Scientist: The target is the bacterial regulatory protein GemA: MSGHGAQTKKQAILNIAAGLGLAKITPAEVEQIRRQLVVKLGASGKTSPDYIAEVLAGAGLRVVISTHADTHDKYEDEFRDLLHFATLEEAEICLMRLDELWRKFRSEGQREAAERVLEVARLGRRRAEMIARNPRVEAHKRDQKQEILEWFRIWLETPDAFFDWLDLRKQSPEYQRRFGGDLSPAAE

The starting design is a 65-residue minibinder: MKVKLTKEEVEYVKELDKLALKILKFYGKNKDTYEERIDFLLQFLDEEEKEAFSDFSDDYIEYQK

Computed backbone of the complex, before any changes:
């Protein structure tokens, strides 16, 4: 049975925070949690203040700190929400939104922002590749991520042709056989 | 508990950590340990993907002990 070391550290952070009993957690309390984590876990408890704040916020605790700028990238939240591709349909929508945003920034002369969109797509491609290569993921899910990986690659290389290509790809017998891609309930 | 990973699995985890580092750099963030970096990476994954990466990452952490 696999261990859950990341879960253990998260739980220790949450337990220490609960012991403080505060409605709001400030930078001083984050540092206090950081020090107690080292006391409890030794070297394994070394943890950045930013990570502690993220764990607390992710668990729904009120963290009112602005201890450090987590990012100066004005597009971070928008990009985080864009990269959802659990299904082939979601991946297509993801690429449509990336394409729309990329073209918007280009038309506005926002060259740096347009390049950031391309970098997000490159990260998405790499993420799909890592999932497709994960030996613990079921083969059919790996197949879907391999397809999504190719979609990102083709969009990045030839964005103007990609959606026309995708429409043809989805009509192909191979795609329909592998993914059950569109209309037929007879794909039994 | 002892965990055994193949050479290929160890290499996969190292590549996963490199991906996490690229994402952290992209967002201007810093995480000190492998565990923290993978946990940051997981927030960009769908729920099914989180399970696949988290389980594998947990085994690698135990393997290193």
């Amino acid at each position: 049975m696999s261990g859950h070391g990341a879960q253990t550290k998260k739980q220790a952070i949450l337990n220490i925070a609960a012991g403080l009993g505060l409605a709001k957690i400030t930078p001083a309390e984050v540092e206090q949690i950081r020090r107690q984590l080292v006391v409890k876990l030794g070297a394994s408890g070394k943890t950045s203040p930013d990570y502690i704040a993220e764990v607390l916020a992710g668990a729904g605790l009120r963290v009112v700190i602005s201890t450090h700028a987590d990012t100066h990238d004005k597009y971070e939240d928008e990009f985080r929400d864009l990269l959802h591709f659990a299904t082939l349909e979601e991946a297509e929508i993801c690429l449509m939104r990336l394409d729309e945003l990329w073209r918007k920034f280009r038309s506005e002369g926002q060259r740096e922002a347009a390049e950031r969109v391309l970098e997000v797509a490159r990260l998405g491609r790499r993420r799909a590749e890592m999932i497709a290569r994960n030996p613990r993921v079921e083969a059919h899910k790996r197949d879907q991520k391999q397809e999504i990986l190719e979609w990102f690659r083709i969009w990045l290389e030839t964005p103007d042709a990609f959606f026309d290509w995708l429409d043809l790809r989805k009509q192909s017998p191979e795609y329909q056989r592998r993914f059950g891609g569109d209309l037929s309930p007879a794909a039994e | 508990m002892k965990v055994k990973l193949t050479k290929e699995e160890v290499e996969y985890v190292k590549e996963l950590d490199k991906l996490a580092l690229k994402i952290l750099k992209f967002y201007g963030k810093n995480k000190d340990t492998y565990e923290e970096r993978i946990d940051f990476l997981l927030q960009f994954l769908d729920e099914e993907e989180k399970e696949a990466f988290s389980d594998f990452s947990d085994d690698y952490i135990e393997y290193q002990k």

How does it sit?

Colleague: The structures and binding effects here are all computed, not measured. Binder helix 1 lays Tyr12, Leu16 and Leu19 against the target's Met130, and Phe26 against a patch including target Phe79, Val120 and Leu123. The end of helix 2 meets target Arg127, while helix 3 offers acidic side chains to target Arg136, Lys141 and Lys145.

Scientist: Binder Leu45, in the loop after helix 2, rests against target Arg127. Should I expect Leu45→Ala to leave binding intact, or change it?

Colleague: Change it, much for the better, by prediction; this becomes the running best. Alanine hardly reaches Arg127, but binder Asp46 gains a salt bridge to it and contact with target His84. The smaller side chain probably lets the loop settle closer.

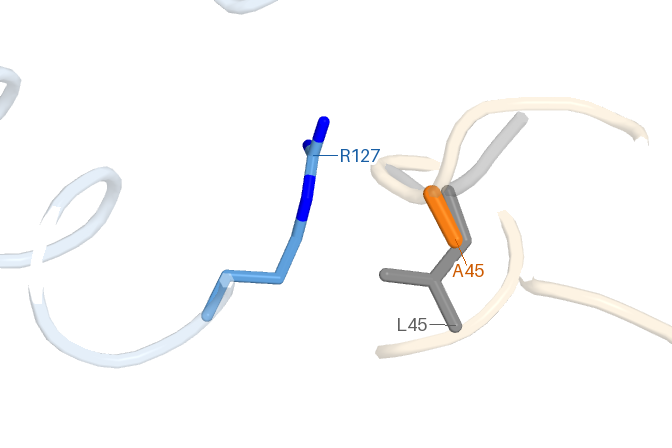
Leu45→Ala beside target Arg127, with the old side chain gray, the new one orange and target residues blue. Only one of the repeated predictions is pictured each time, with dashes for its possible hydrogen bonds; the discussion ignores those that don't recur across predictions.

Scientist: Binder Phe44, in helix 2, touches target Arg80 and makes a backbone hydrogen bond to target Arg127. Is Phe44→Tyr a help, a hindrance, or neither?

Colleague: A predicted hindrance. Tyrosine keeps both contacts, but binder Asp46 loses its hydrogen bonds to target His84 and the Phe85 backbone. The added hydroxyl may unsettle the neighbouring loop.

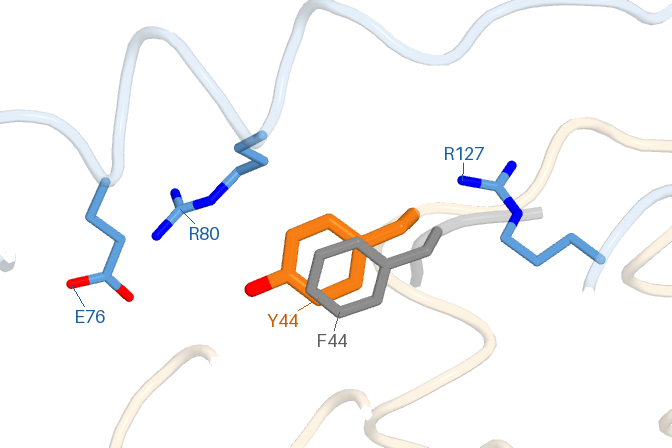
Phe44→Tyr with target Glu76, Arg80 and Arg127.

Scientist: Binder Asp58, in helix 3, touches target His4. After Asp58→Glu, how well does it bind?

Colleague: About as well as the running best, in the prediction. Glutamate touches target Ser2 and Gly3 instead, at a chain end that probably offers little grip.

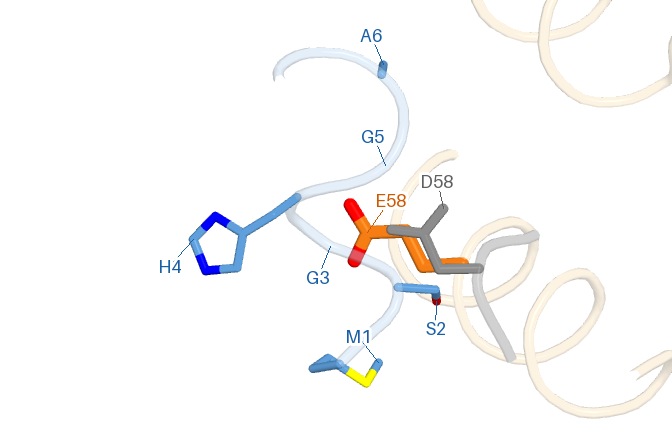
Asp58→Glu with target residues Met1 through Ala6.

Scientist: Does Asp58→Thr, at that same contact, weaken or strengthen the association?

Colleague: It is predicted to do neither. Threonine finds no lasting partner, suggesting that this contact is dispensable. Asp58 stays.

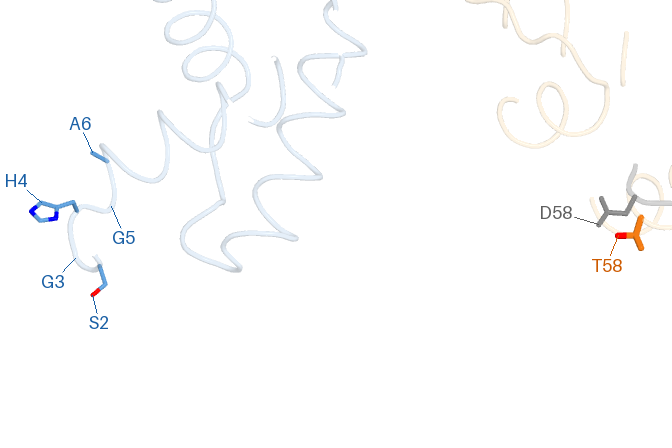
Asp58→Thr with target residues Ser2 through Ala6.

Scientist: Binder loop residue Leu5 grazes target Arg136, and Phe40 in helix 2 grazes target Glu54. Should I expect Leu5→Glu/Phe40→Tyr to change binding?

Colleague: Yes, for the worse, as modelled. Glu5 has no steady contact, Tyr40 hydrogen-bonds to target Glu76, and the binder shifts, parting its Phe26 from target Phe79. That shift may be the cost, but neither mutation can be singled out.

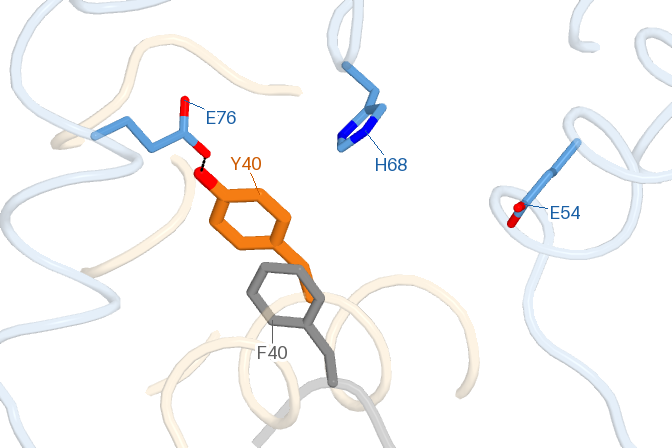
Phe40→Tyr with target Glu54, His68 and Glu76.

Scientist: Back to binder Phe44, against target Arg80. What is your verdict on Phe44→Ser?

Colleague: A large predicted hindrance. The mutant cannot be placed reliably, so there are no contacts to read. Serine may be too short to engage Arg80.

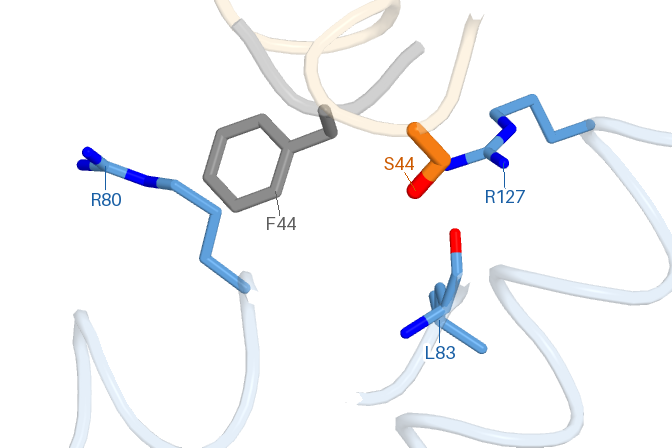
Phe44→Ser laid onto the earlier design's pose, with target Arg80, Leu83 and Arg127.

Scientist: Binder Glu49, in helix 3, forms salt bridges with target Arg127 and Lys145 and touches target Ile131. How is binding after Glu49→Met?

Colleague: Expected to be far weaker. Methionine touches Arg127 and Ile131 but cannot form those bridges, and binder Asp46 loses its own bridge to Arg127. This basic patch seems to need negative charge.

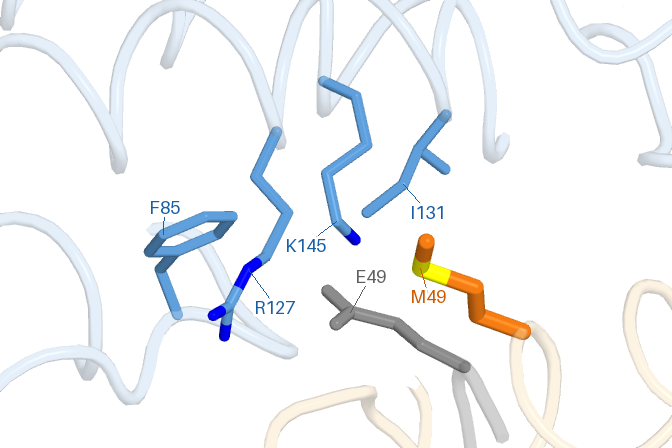
Glu49→Met with target Phe85, Arg127, Ile131 and Lys145.

Scientist: In binder helix 1, Lys22 brushes target Leu123 and Ile23 rests against it. Does Lys22→Asp/Ile23→Tyr weaken or strengthen the association?

Colleague: It strengthens the predicted association, and both join the running best. Asp22 forms a salt bridge with target Arg126, while Tyr23 keeps the Leu123 contact and hydrogen-bonds to target Arg127. Both plausibly suit these arginines, though their contributions cannot be separated.

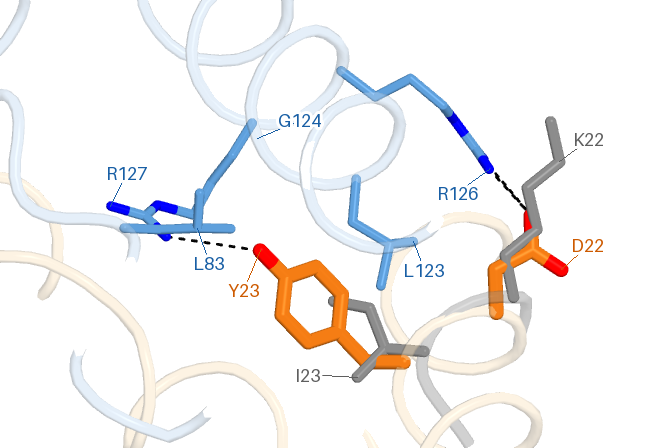
Lys22→Asp/Ile23→Tyr with target Leu83, Leu123, Arg126 and Arg127.

Scientist: Binder Glu35, in helix 2, has no steady target contact. Would Glu35→Lys leave binding intact, or change it?

Colleague: Leave it intact, by prediction. Lysine finds no partner either, which probably explains why reversing the charge matters so little. Glu35 stays.

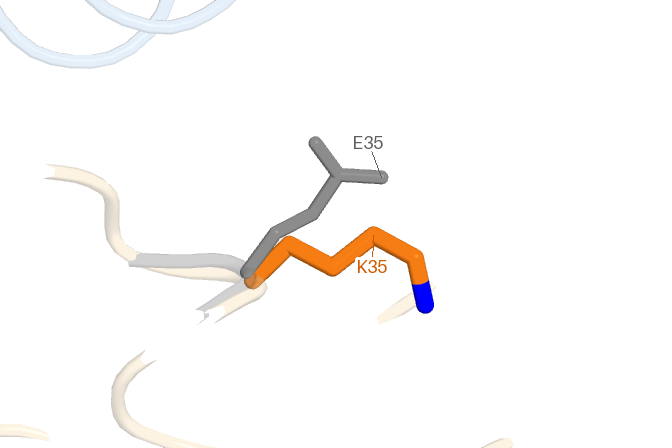
Glu35→Lys, with the old binder laid onto the new pose and no target residue near enough to draw.

Scientist: Binder Phe56, in helix 3, lies against the target's loop at Asn134, Pro135 and Arg136. Is Phe56→Ile a help, a hindrance, or neither?

Colleague: A predicted help, carried into the running best. Isoleucine keeps Pro135 and Arg136, and binder Asp55 gains a salt bridge and a backbone hydrogen bond to Arg136. A more compact hydrophobic group may let that loop fit more closely.

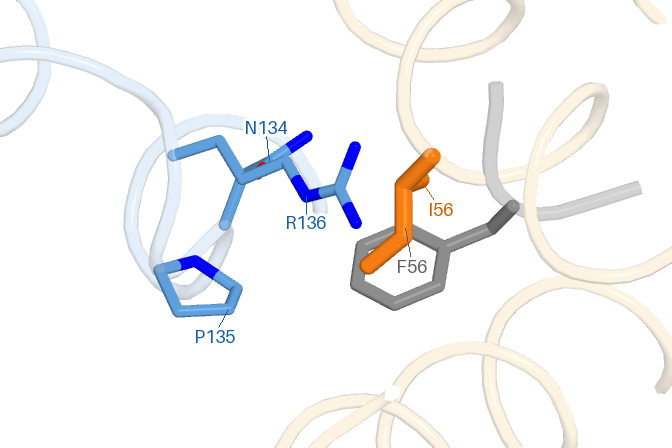
Phe56→Ile with target Asn134, Pro135 and Arg136.

Scientist: The backbone of binder loop residue Asn30 hydrogen-bonds to target Ser48 and Asp50. After Asn30→His, how well does it bind?

Colleague: About as well as before, as modelled, so Asn30 stays. Histidine makes no lasting contact, but new ones elsewhere, including binder Lys29 with target Asp70, may compensate.

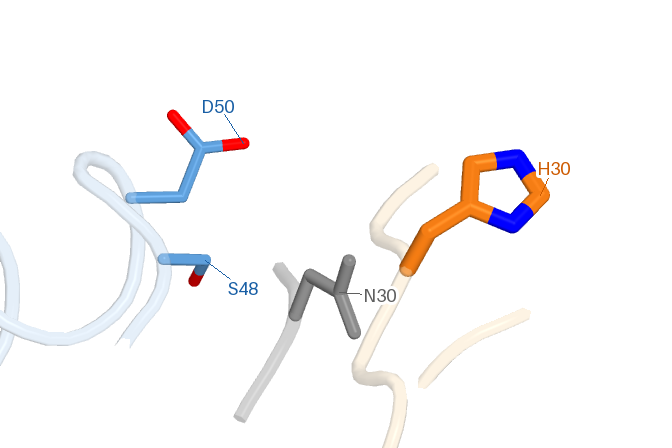
Asn30→His with target Ser48 and Asp50.

Scientist: Binder Phe26, in helix 1, nestles among target Phe79, Arg116, Glu119, Val120 and Leu123. Does Phe26→Tyr weaken or strengthen the association?

Colleague: Neither, in the prediction. Tyrosine loses Phe79, keeps the rest and adds a hydrogen bond to the Arg116 backbone. Either ring seems to fill the site, and Phe26 stays.

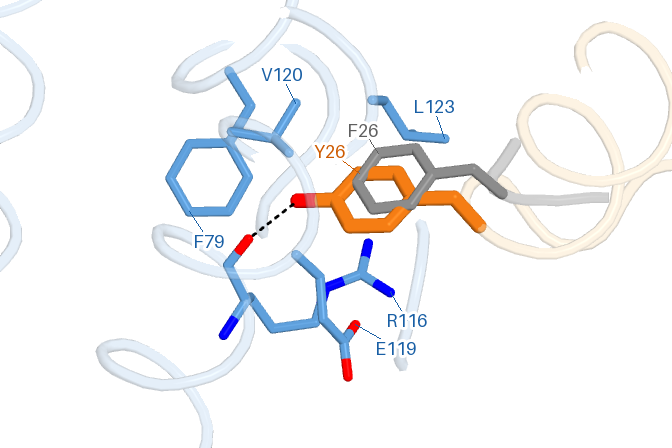
Phe26→Tyr with target Phe79, Arg116, Glu119, Val120 and Leu123.

Scientist: Binder Phe44 still leans on target Arg80. Should I expect Phe44→Glu to leave binding intact, or change it?

Colleague: Expect it to stay intact. Glutamate forms a salt bridge with Arg80 and keeps the backbone bond to target Arg127. Charge pairing may replace ring contact as serine could not, although tyrosine shows that touching Arg80 is not sufficient. Phe44 stays.

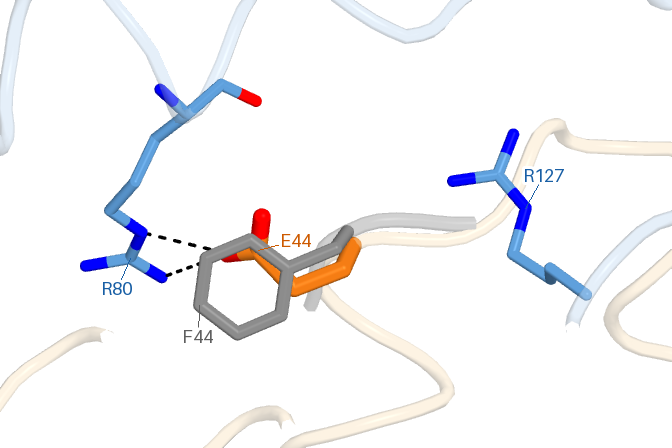
Phe44→Glu with target Arg80 and Arg127.

Scientist: Binder Glu9, in helix 1, has a salt bridge with target Arg136. Your verdict on Glu9→Asp: help, hindrance, or neither?

Colleague: Neither, really, for predicted binding. The shorter acid scarcely reaches Arg136, so that bridge seems expendable, perhaps because helix 3 also supplies acids there. Glu9 stays.

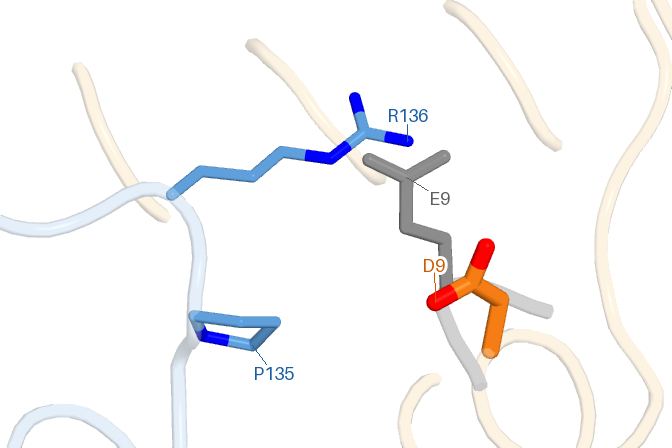
Glu9→Asp with target Pro135 and Arg136.

Scientist: In binder helix 1, Tyr12 touches target Met130, Arg133, Asn134 and Pro135, while Tyr23 touches target Leu123 and hydrogen-bonds to Arg127. How is binding after Tyr12→Trp/Tyr23→Phe?

Colleague: Predicted to be about the same, so neither is kept. Trp12 retains contact with Met130 and Asn134, including a hydrogen bond to the Met130 backbone. Phe23 loses the Arg127 bond but touches target Leu83 as well as Leu123. Hydrophobic contact may offset the loss, though one mutation could mask the other.

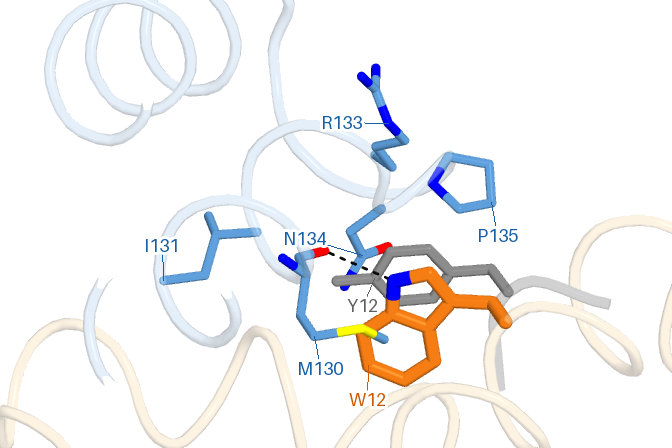
Tyr12→Trp with target Met130, Ile131, Arg133, Asn134 and Pro135.

Scientist: Which design is best overall?

Colleague: Leu45→Ala/Lys22→Asp/Ile23→Tyr/Phe56→Ile, with a confidently modelled interface and far better predicted binding than the start: MKVKLTKEEVEYVKELDKLALDYLKFYGKNKDTYEERIDFLLQFADEEEKEAFSDISDDYIEYQK

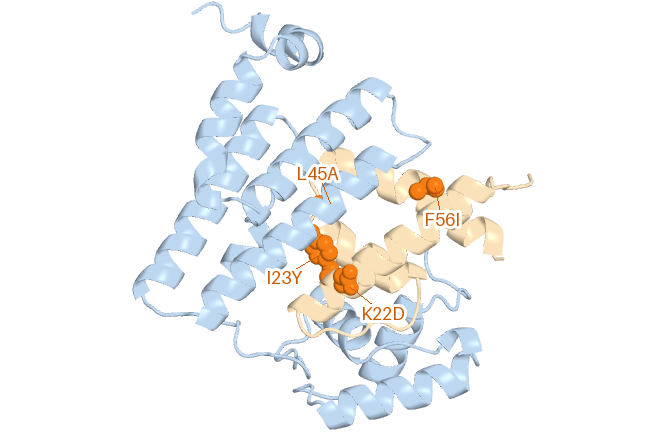
The final complex, with the target pale blue, the binder pale orange and side chains that differ from the start as orange spheres.

Scientist: So what does this target want from a binder?

Colleague: The predictions favor acids facing its basic residues: binder Glu49 at target Arg127 and Lys145, supported by binder Asp46, with binder Asp22 and Asp55 meeting target Arg126 and Arg136 respectively. Alongside these, binder Leu16, Leu19 and Phe53 cover target Met130, and aromatic rings suit binder positions 12, 23 and 26.

They also favor less bulk in places, with alanine at binder position 45 and isoleucine at 56. Position 44 accepts phenylalanine or glutamate, while 9, 30, 35 and 58 tolerate the mutations tried. They argue against methionine at 49, serine or tyrosine at 44, and Leu5→Glu/Phe40→Tyr together.